Biochemist: Our target is the cell wall assembly regulator SMI1 from Pseudomonadota, possibly just one domain of it. The binder is a small helical protein. Here are the starting sequences.
Target: MKQQWERLEAWLKANNPALLADLNPPATDAEIRELEQKLGVTLPADYVACLKVHNGQKGGSDWLFSGSEFLSSRRILDEWAIWKDLLDGGDFDGAAAESGAGIQPVWWSPKWIPFTYNGAGDHLCLDLDPATGGRSGQVITLWHDDGARKKKADSFAQWFAEFVDKTV
Starting binder: MRELREFLAILYLFVQEVIKEFMRYLYRRSPDDGVRRLLAEIERALLRELERLYILVMARMARRRRQ

Structure prediction before any mutation:
């Protein structure tokens, strides 16, 4: 995690210093505990390590993840709460997902933790309750207007390494 | 139906920008940090409710496509 962030920060310093300055300070242990408590989950250690370098971005600059926002702990809760409220209101009842292998066949799950936001209701999520053949902590797509759910990586660390390799 | 989804997406992004610009206008005219914090909370609440409605509508349109 630290090595990948060193590569990314060097690249941002050279190519987009405003975005580097938009990154938040490290998440505290208290912020991580509060996030986990409110979500009702234990976050993967590799993702926690990422947040402990930077707790997302402020959002006043370009968005870090190829045009998608690097969500802070507060922004994660904000986005998750929208989906949770809709679930609790029965607003996904009868919706059929087209989930890929290893992903629960539901429209949304409270165990899908968003870590990006594209500005239009879509996320990449950490999947903390996979279906048979899936891996806990796997990165999946979440579309607000489509039932397709696809695995993008087996872990956050794998996804992040691929993102850094592609970016720098 | 594709045209309607595209219009709703454009409308959502437009309304989102209008809210952000109006809140930025108010933020610049704010007399102190207390008012700025309140305006930030109002903006978050407005954008959250807009997004919630958009996700709801689009999910319902997706259900119709499959039934």
How does the starting design sit?

Structural biologist: In the model, the binder's helix 2 does nearly all the work. Its Ile55, Leu56 and Ala59 lie along a greasy strip of the target: Trp83, Leu86, Phe92 and Trp107. Around that strip the target is rich in acid, and the binder's arginines answer it: Arg48 pairs with Asp78, Arg60 with Asp91, Arg66 with Asp146. The binder's Tyr54 hydrogen-bonds to the target's His144. Keep in mind that the structures are models, and every effect on binding is a computed judgment from how a structure predictor rated the interface, not a measurement. Whether any of these designs really binds is unknown.

Biochemist: Take Glu51 to Trp with Ala62 to Arg. Glu51 lies against the target's Ile82 and Tyr117 but close to Glu79, a like charge. Ala62 rests on the target's Trp107. What does the pair do?

Structural biologist: It brings a large predicted loss, so the starting design stays the running best. The model finds no placement it trusts, so there are no new contacts to read. Both new side chains are much bulkier than the old ones, and crowding is a plausible cause, but the two mutations aren't separated.

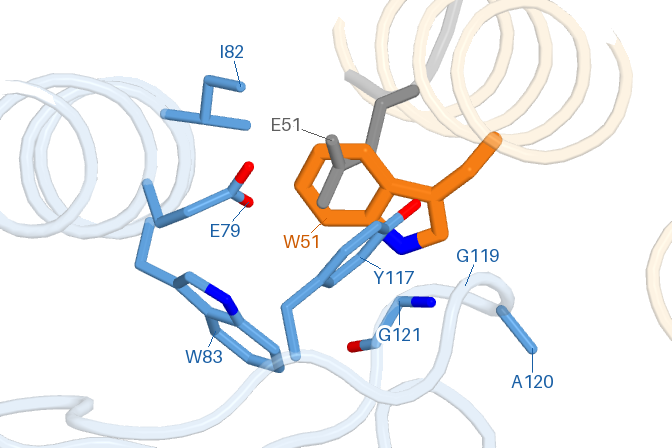
Glu51 to Trp on the binder (old side chain gray, new one orange), with the target's Glu79, Ile82, Trp83, Tyr117, Gly119, Ala120 and Gly121 in blue. In every panel, a dashed line is a polar contact in that particular model; the discussion ignores those that don't recur across predictions.

Biochemist: Next, a single mutation on the starting design: Arg48 to Met. Arg48 forms a salt bridge with the target's Asp78 and lies on Ile82. Does losing the charge matter?

Structural biologist: The variant shows a predicted gain and becomes the running best. Met48 still touches Asp78 and Ile82, and the binder's Glu41 now pairs with the target's Arg74. Met is uncharged and flexible, which probably suits greasy Ile82 well enough to outweigh the lost salt bridge.

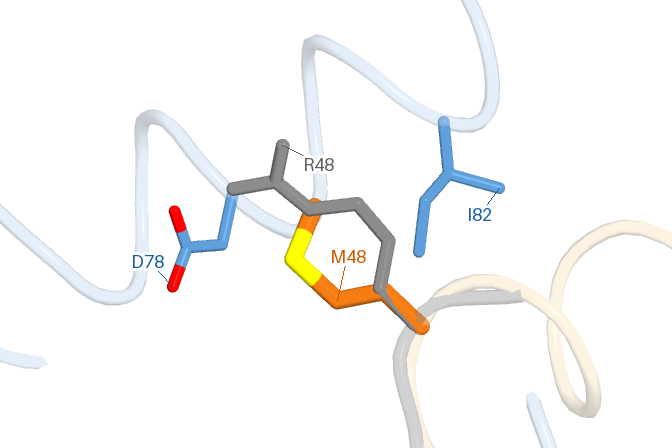
Arg48 to Met on the binder, with the target's Asp78 and Ile82.

Biochemist: With Met48 in place, consider Arg28 to Asp. Arg28 is on helix 1 and has no steady contact with the target. Does reversing its charge register?

Structural biologist: Hardly: the prediction is about level, and the running best stays. Asp28 touches nothing on the target either, which likely explains the result. The one new contact is elsewhere, the binder's Arg66 against the target's Glu98.

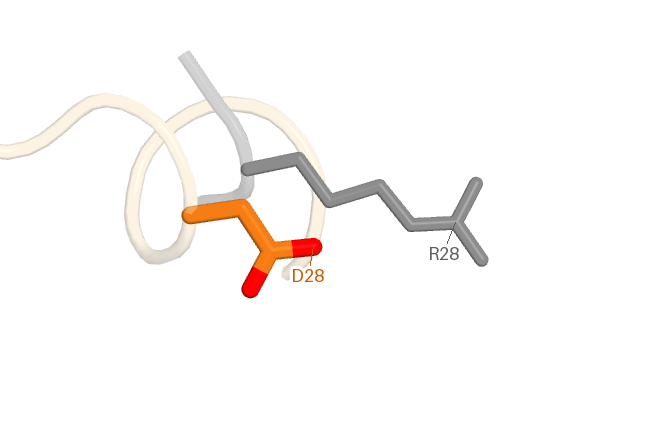
Arg28 to Asp on the binder, with no target residue close enough to be drawn.

Biochemist: Now four together: Leu13 to Tyr, Met48 to Val, Glu51 to Gln and Leu56 to Asn. Leu13 only grazes the target's Gly119. Met48 lies on Asp78 and Ile82, Glu51 on Ile82 and Tyr117, and Leu56 on Leu86 and Asp91.

Structural biologist: Predicted binding drops sharply, and the running best is unchanged. Once more the model settles on no trustworthy pose. Without one, the contacts can't explain the loss or say which of the four is responsible.

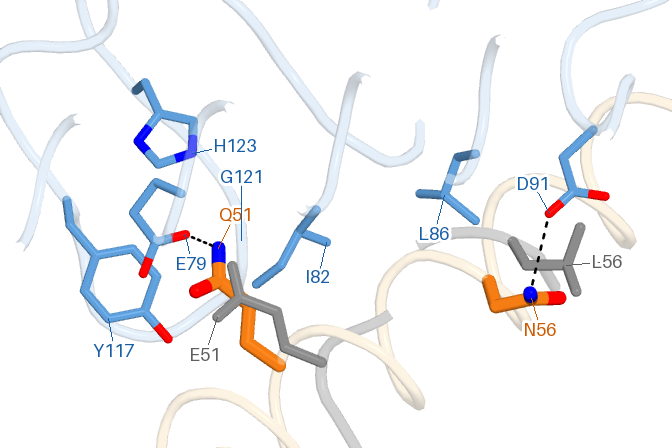
Glu51 to Gln and Leu56 to Asn on the binder, with the target's Glu79, Ile82, Leu86, Asp91, Tyr117, Gly121 and His123.

Biochemist: Another four on the same running best: Gln16 to Tyr, Glu41 to Asp, Tyr54 to Gln and Arg64 to His. Gln16 hydrogen-bonds to the backbone of the target's Gly119, Glu41 pairs with Arg74, Tyr54 bonds to and lies on His144, and Arg64 touches nothing.

Structural biologist: That is a plain predicted loss, so none of them is kept. Gln54 holds on to His144, but Tyr16 and Asp41 lose their target contacts, and the binder's Tyr12 drops its hydrogen bond to the target's Tyr117. The lost polar contacts on helix 1 may contribute, though the group can't be untangled.

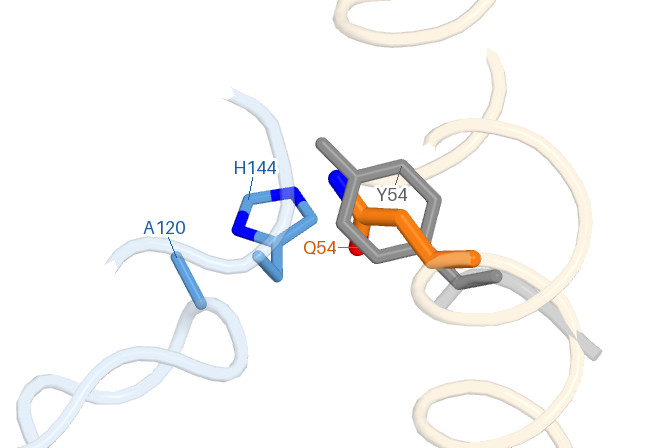
Tyr54 to Gln on the binder, with the target's Ala120 and His144.

Biochemist: What about two charge reversals, Arg44 to Glu and Arg52 to Glu? Arg44 sits between the target's Arg74, a like charge, and Asp78, its salt-bridge partner. Arg52 lies on Ile82 and Leu86 and pairs with Asp85.

Structural biologist: Together they cause a large predicted loss, and the running best stands. Glu44 does pair with Arg74, but it now faces Asp78, and Glu52 faces Asp85. Repulsion between acids is the likely problem. The salt bridge from the binder's Glu41 to Arg74 disappears too.

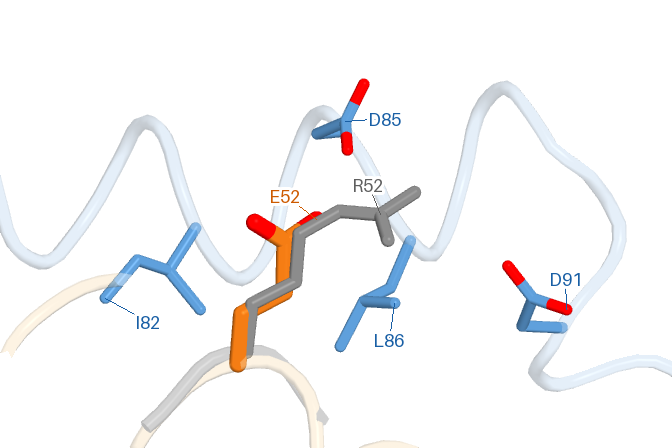
Arg52 to Glu on the binder, with the target's Ile82, Asp85, Leu86 and Asp91.

Biochemist: Then a largely greasy set: Met48 to Lys, Arg52 to Val, Met58 to Leu and Ala59 to Val. Met48 and Arg52 have the contacts we've described, Met58 lies on the target's His144 and Asp145, and Ala59 on Phe92.

Structural biologist: The predicted loss is large, and nothing is carried forward. The model offers no pose it trusts, so the new contacts are unknown. The cause stays open, and no single mutation can be blamed.

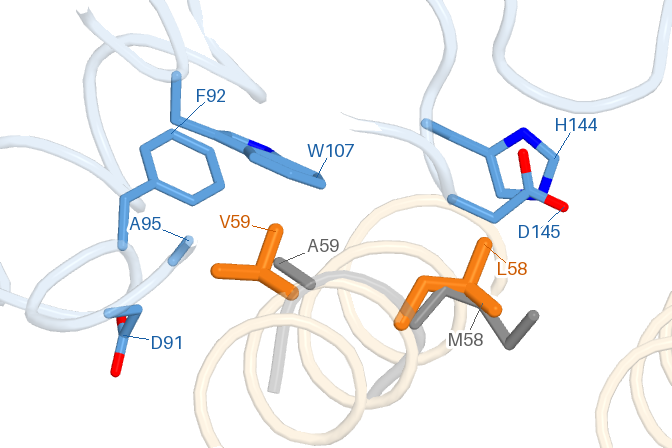
Ala59 to Val and Met58 to Leu, with the variant laid onto the earlier design's pose, beside the target's Asp91, Phe92, Ala95, Trp107, His144 and Asp145.

Biochemist: Gentler swaps next: Arg44 to His, Glu51 to Asp and Arg52 to Lys, along with Arg63 to Leu. The first three have their familiar contacts. Arg63 hydrogen-bonds to the backbone of the target's Asp93 and touches Gly94.

Structural biologist: Even so, a large loss is predicted, and the running best holds. Lys52 keeps all of the old contacts, and His44 still bonds to Asp78. Asp51, a shorter acid, no longer reaches Ile82 or Tyr117. Leu63 moves onto Ala95 and Trp107, but its nonpolar side chain can't replace the hydrogen bond to Asp93, which may be part of the cost.

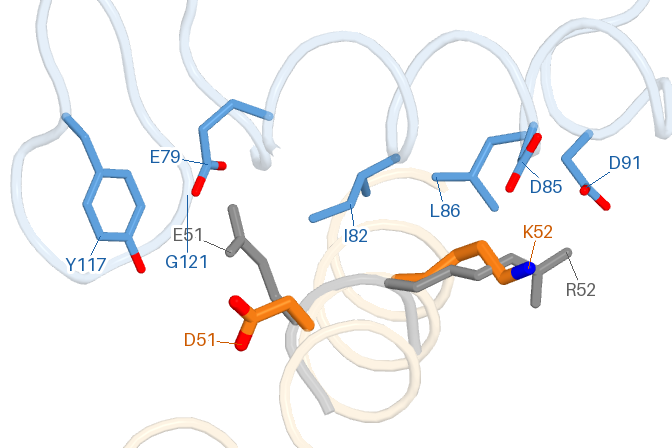
Arg52 to Lys and Glu51 to Asp on the binder, with the target's Glu79, Ile82, Asp85, Leu86, Asp91, Tyr117 and Gly121.

Biochemist: Still on the Met48 design, try Ala9 to Glu, Glu41 to Leu, Leu56 to Arg and Ala59 to Ile. Ala9 touches nothing, Glu41 pairs with the target's Arg74, Leu56 lies on Leu86 and Asp91, and Ala59 on Phe92.

Structural biologist: This one is a predicted gain, and all four mutations join the running best. Arg56 keeps both neighbors and adds a salt bridge with Asp91, while Ile59 covers Trp107 as well as Phe92. Leu41 gives up the pairing with Arg74, and Glu9 barely grazes Ala120. Opposite charge at 56 and more greasy surface at 59 are the likeliest helpers, though neither is tested alone.

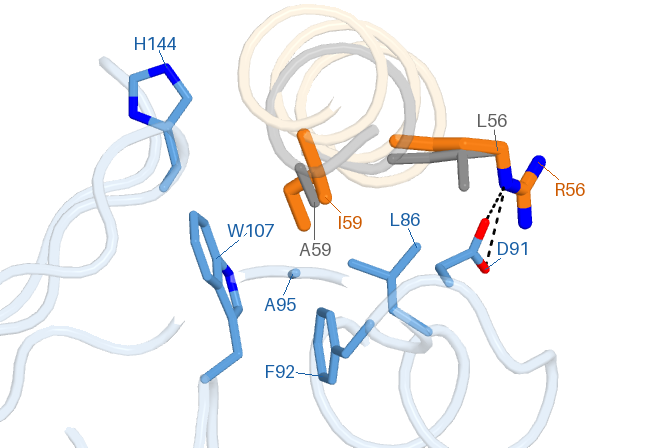
Ala59 to Ile and Leu56 to Arg on the binder, with the target's Leu86, Asp91, Phe92, Ala95, Trp107 and His144.

Biochemist: On that new background, consider Arg56 to Asn and Arg66 to Lys. Arg56 now pairs with the target's Asp91, and Arg66 with Glu98.

Structural biologist: A plain loss is predicted, so Arg56 and Arg66 stay. Lys66 keeps its salt bridge. Asn56 still hydrogen-bonds to Asp91 but has no charge to offer it, a likely weakness, even though the binder's Arg52 picks up a salt bridge with Asp91.

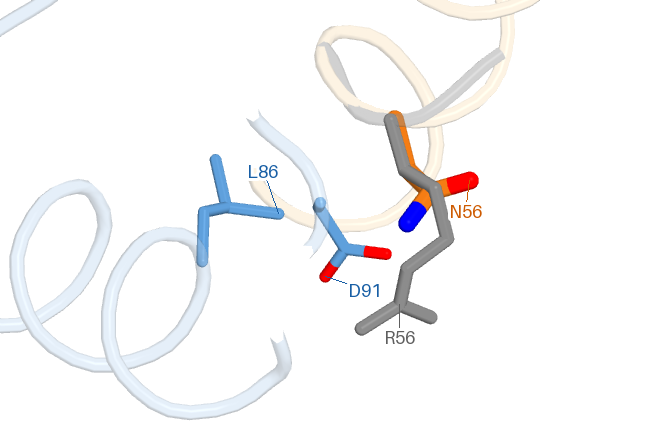
Arg56 to Asn on the binder, with the target's Leu86 and Asp91.

Biochemist: And Gln16 to Tyr, Glu51 to Leu, Arg52 to Gln and Ile55 to Met? Gln16 grazes the target's Tyr117 and Gly119. Glu51 and Arg52 sit as before, and Ile55 lies on Trp83, Leu86 and His144.

Structural biologist: Again the prediction is a plain loss, with no change to the running best. Leu51 and Met55 keep their greasy neighbors, and Met55 even adds Ile82. Gln52 is neutral and loses the salt bridge with Asp85, while Tyr16 loses touch with the target, as it did in the earlier group. Those losses may matter, but the mutations come as a set.

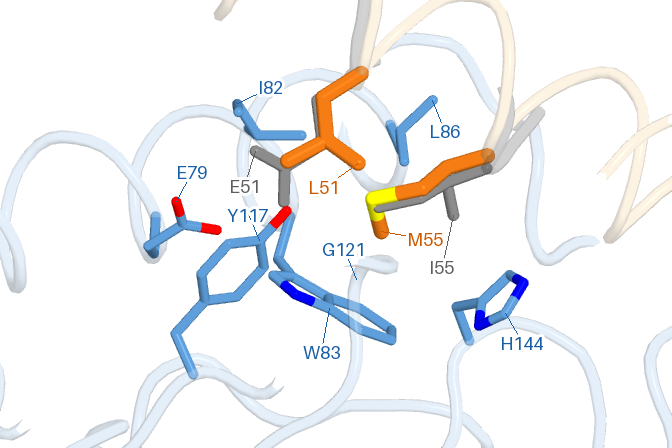
Ile55 to Met and Glu51 to Leu on the binder, with the target's Glu79, Ile82, Trp83, Leu86, Tyr117, Gly121 and His144.

Biochemist: Here's an odd mix: Leu13 to Ile, Arg44 to Pro, Glu51 to Ala and Arg65 to Gln. Leu13 grazes the target's Gly119 and Arg65 grazes Asp145. Arg44 pairs with Asp78, and Glu51 lies on Ile82 and Tyr117 near Glu79.

Structural biologist: Predicted binding is about the same, so the running best remains. Pro44 only brushes Arg74 and Asp78, and Ala51 keeps Ile82 alone. In return, the binder's Ile13, Glu9 and Tyr12 settle on Ala120. Gains and losses may simply cancel, and Ala51 also removes a like charge near Glu79.

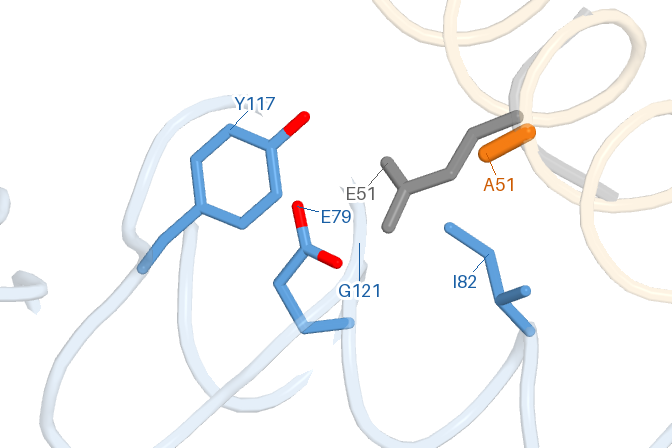
Glu51 to Ala on the binder, with the target's Glu79, Ile82, Tyr117 and Gly121.

Biochemist: Next come Gln16 to Lys and Arg66 to Gln. Gln16 still grazes the target's Tyr117 and Gly119, and Arg66 still pairs with Glu98.

Structural biologist: The pair gives a predicted gain and is carried forward. Lys16 hydrogen-bonds to Tyr117 and to the backbone of Gly119. Gln66 swaps its salt bridge for a hydrogen bond to the backbone of Ala96. Elsewhere, the binder's Glu51 bonds to Tyr117 and Arg65 to the backbone of Asp145, while Arg60 loses its pairing with Asp91. The added polar contacts probably help, but credit can't be split.

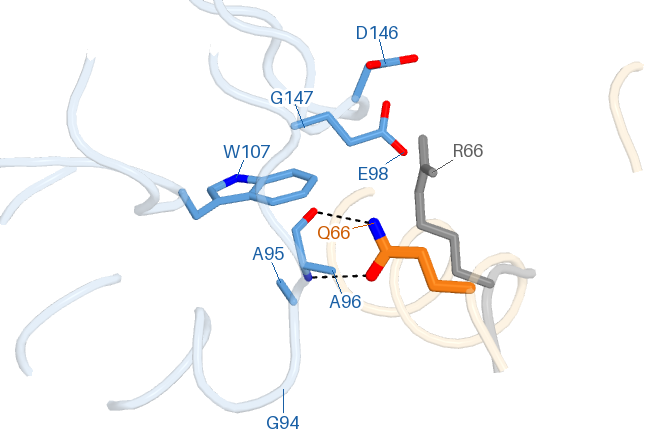
Arg66 to Gln on the binder, with the target's Gly94, Ala95, Ala96, Glu98, Trp107, Asp146 and Gly147.

Biochemist: With Lys16 and Gln66 in place, what of Phe7 to Ala, Glu9 to Lys, Ile55 to Leu and Ile59 to Phe? Phe7 touches nothing, Glu9 grazes the target's Ala120, Ile55 lies on Trp83, Leu86 and His144, and Ile59 on Phe92 and Trp107.

Structural biologist: There's no real predicted change, and the running best stays put. Leu55 keeps every neighbor, and Phe59 adds Ala95. However, the binder's Arg63 loses Gly94 and Ala95, and Gln66 loses its bond to Ala96. The larger Phe59 may gain contact at its neighbors' expense.

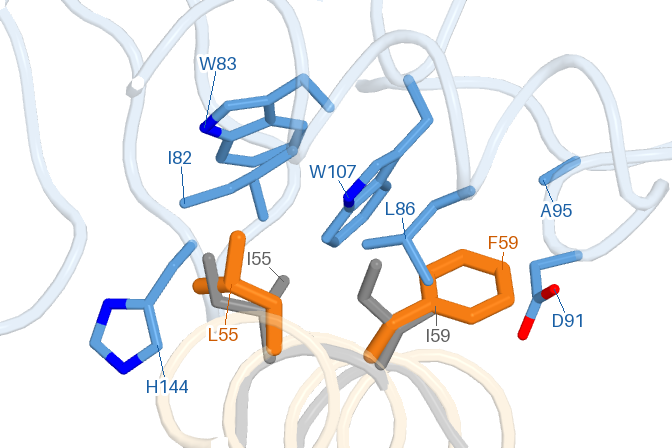
Ile55 to Leu and Ile59 to Phe on the binder, with the target's Ile82, Trp83, Leu86, Asp91, Ala95, Trp107 and His144.

Biochemist: Consider Arg5 to Tyr, Met48 to Leu, Met58 to Leu and Arg65 to Lys. Arg5 grazes the target's Asp145, Met48 lies on Asp78 and Ile82, Met58 on His144 and Asp145, and Arg65 bonds to the backbone of Asp145.

Structural biologist: A large loss is predicted, and all four are dropped. Leu48 keeps its neighbors, but Leu58 loses Asp145, and Tyr5 and Lys65 have no steady contact. The binder's Lys16 and Tyr54 also lose their hydrogen bonds. Fewer polar contacts fit a weaker prediction, but what sets off those changes isn't clear.

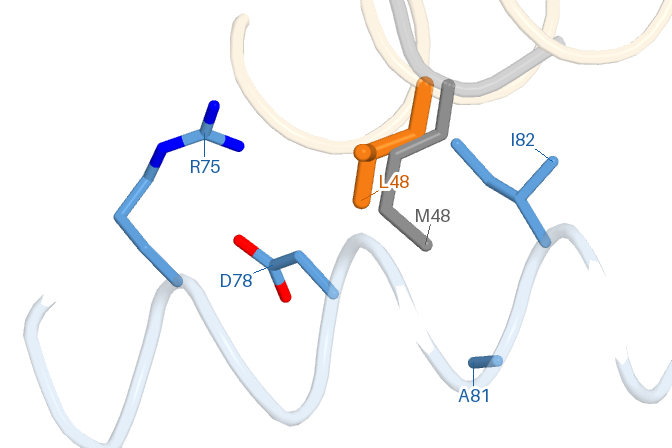
Met48 to Leu on the binder, with the target's Arg75, Asp78, Ala81 and Ile82.

Biochemist: And Tyr12 to Trp, Tyr54 to Leu, Ile59 to Met and Arg65 to Lys? Tyr12 bonds to the target's Tyr117, Tyr54 to His144 and Arg65 to the backbone of Asp145, while Ile59 covers Phe92 and Trp107.

Structural biologist: The predicted loss is large, leaving the running best as it was. Met59 keeps its neighbors and adds Asp91. Trp12 shifts to Gly119 and Ala120, Leu54 touches only Ala120, and Lys65 has no steady contact. Nonpolar Leu54 can't hydrogen-bond to His144, which likely contributes.

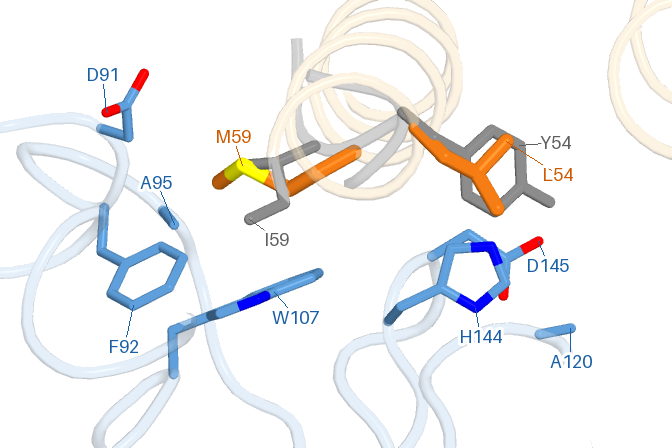
Ile59 to Met and Tyr54 to Leu on the binder, with the target's Asp91, Phe92, Trp107, Ala95, Ala120, His144 and Asp145.

Biochemist: So which design comes out on top?

Structural biologist: The one carrying Glu9, Lys16, Leu41, Met48, Arg56, Ile59 and Gln66, with a large predicted gain over the start.
Final binder: MRELREFLEILYLFVKEVIKEFMRYLYRRSPDDGVRRLLALIERALLMELERLYIRVMIRMARRRQQ

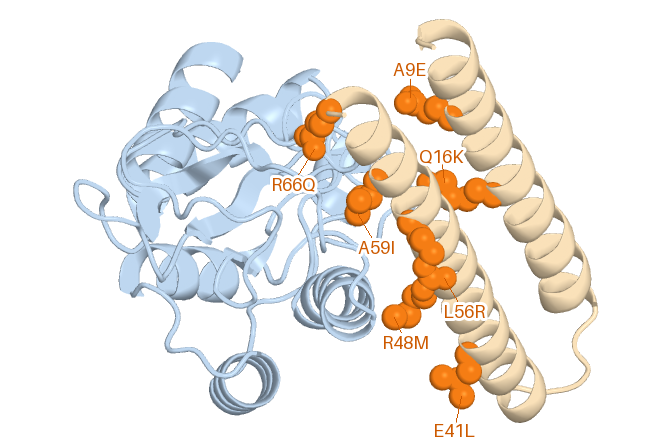
The whole final complex, target pale blue and binder pale orange, with the side chains that differ from the start as orange spheres.

Biochemist: What does this target want from a binder?

Structural biologist: The predictions favor a helix with a greasy face and polar or basic edges. Position 48 gives the clearest lesson, because Met was tested alone there and beat Arg beside Ile82. Val, Lys and Leu at 48 appear only in losing groups, so they remain unresolved. At 55, Ile suits Trp83 and Leu86, and Leu seems tolerated. At 59, Ile arrived with a gain over Ala on Phe92 and Trp107, and Phe came out level in its group.

Around that face, charge counts. Arg56 suits Asp91, and Asn there appears only in losing groups. Arg52 lies near Asp85, and acids at 44 and 52 together are best avoided. Position 44 itself may be forgiving, since Pro sat in a group that came out level.

For polar contacts, the predictions favor Lys16 near Tyr117 and Gly119, where Tyr lost contact twice. They also favor Tyr54 at His144, Arg63 at the backbone of Asp93 and Gln66 at the backbone of Ala96. Arg65 looks worth keeping, as Lys there lost contact in two poor groups. Position 51 should stay modest in size: Glu works despite Glu79, Ala seems tolerated, and Trp came with a large loss. Position 28 faces no target residue, so changing it is expected to do little. Except at 48 and 28, these mutations were tested only in company, so treat the rest as leads, not rules.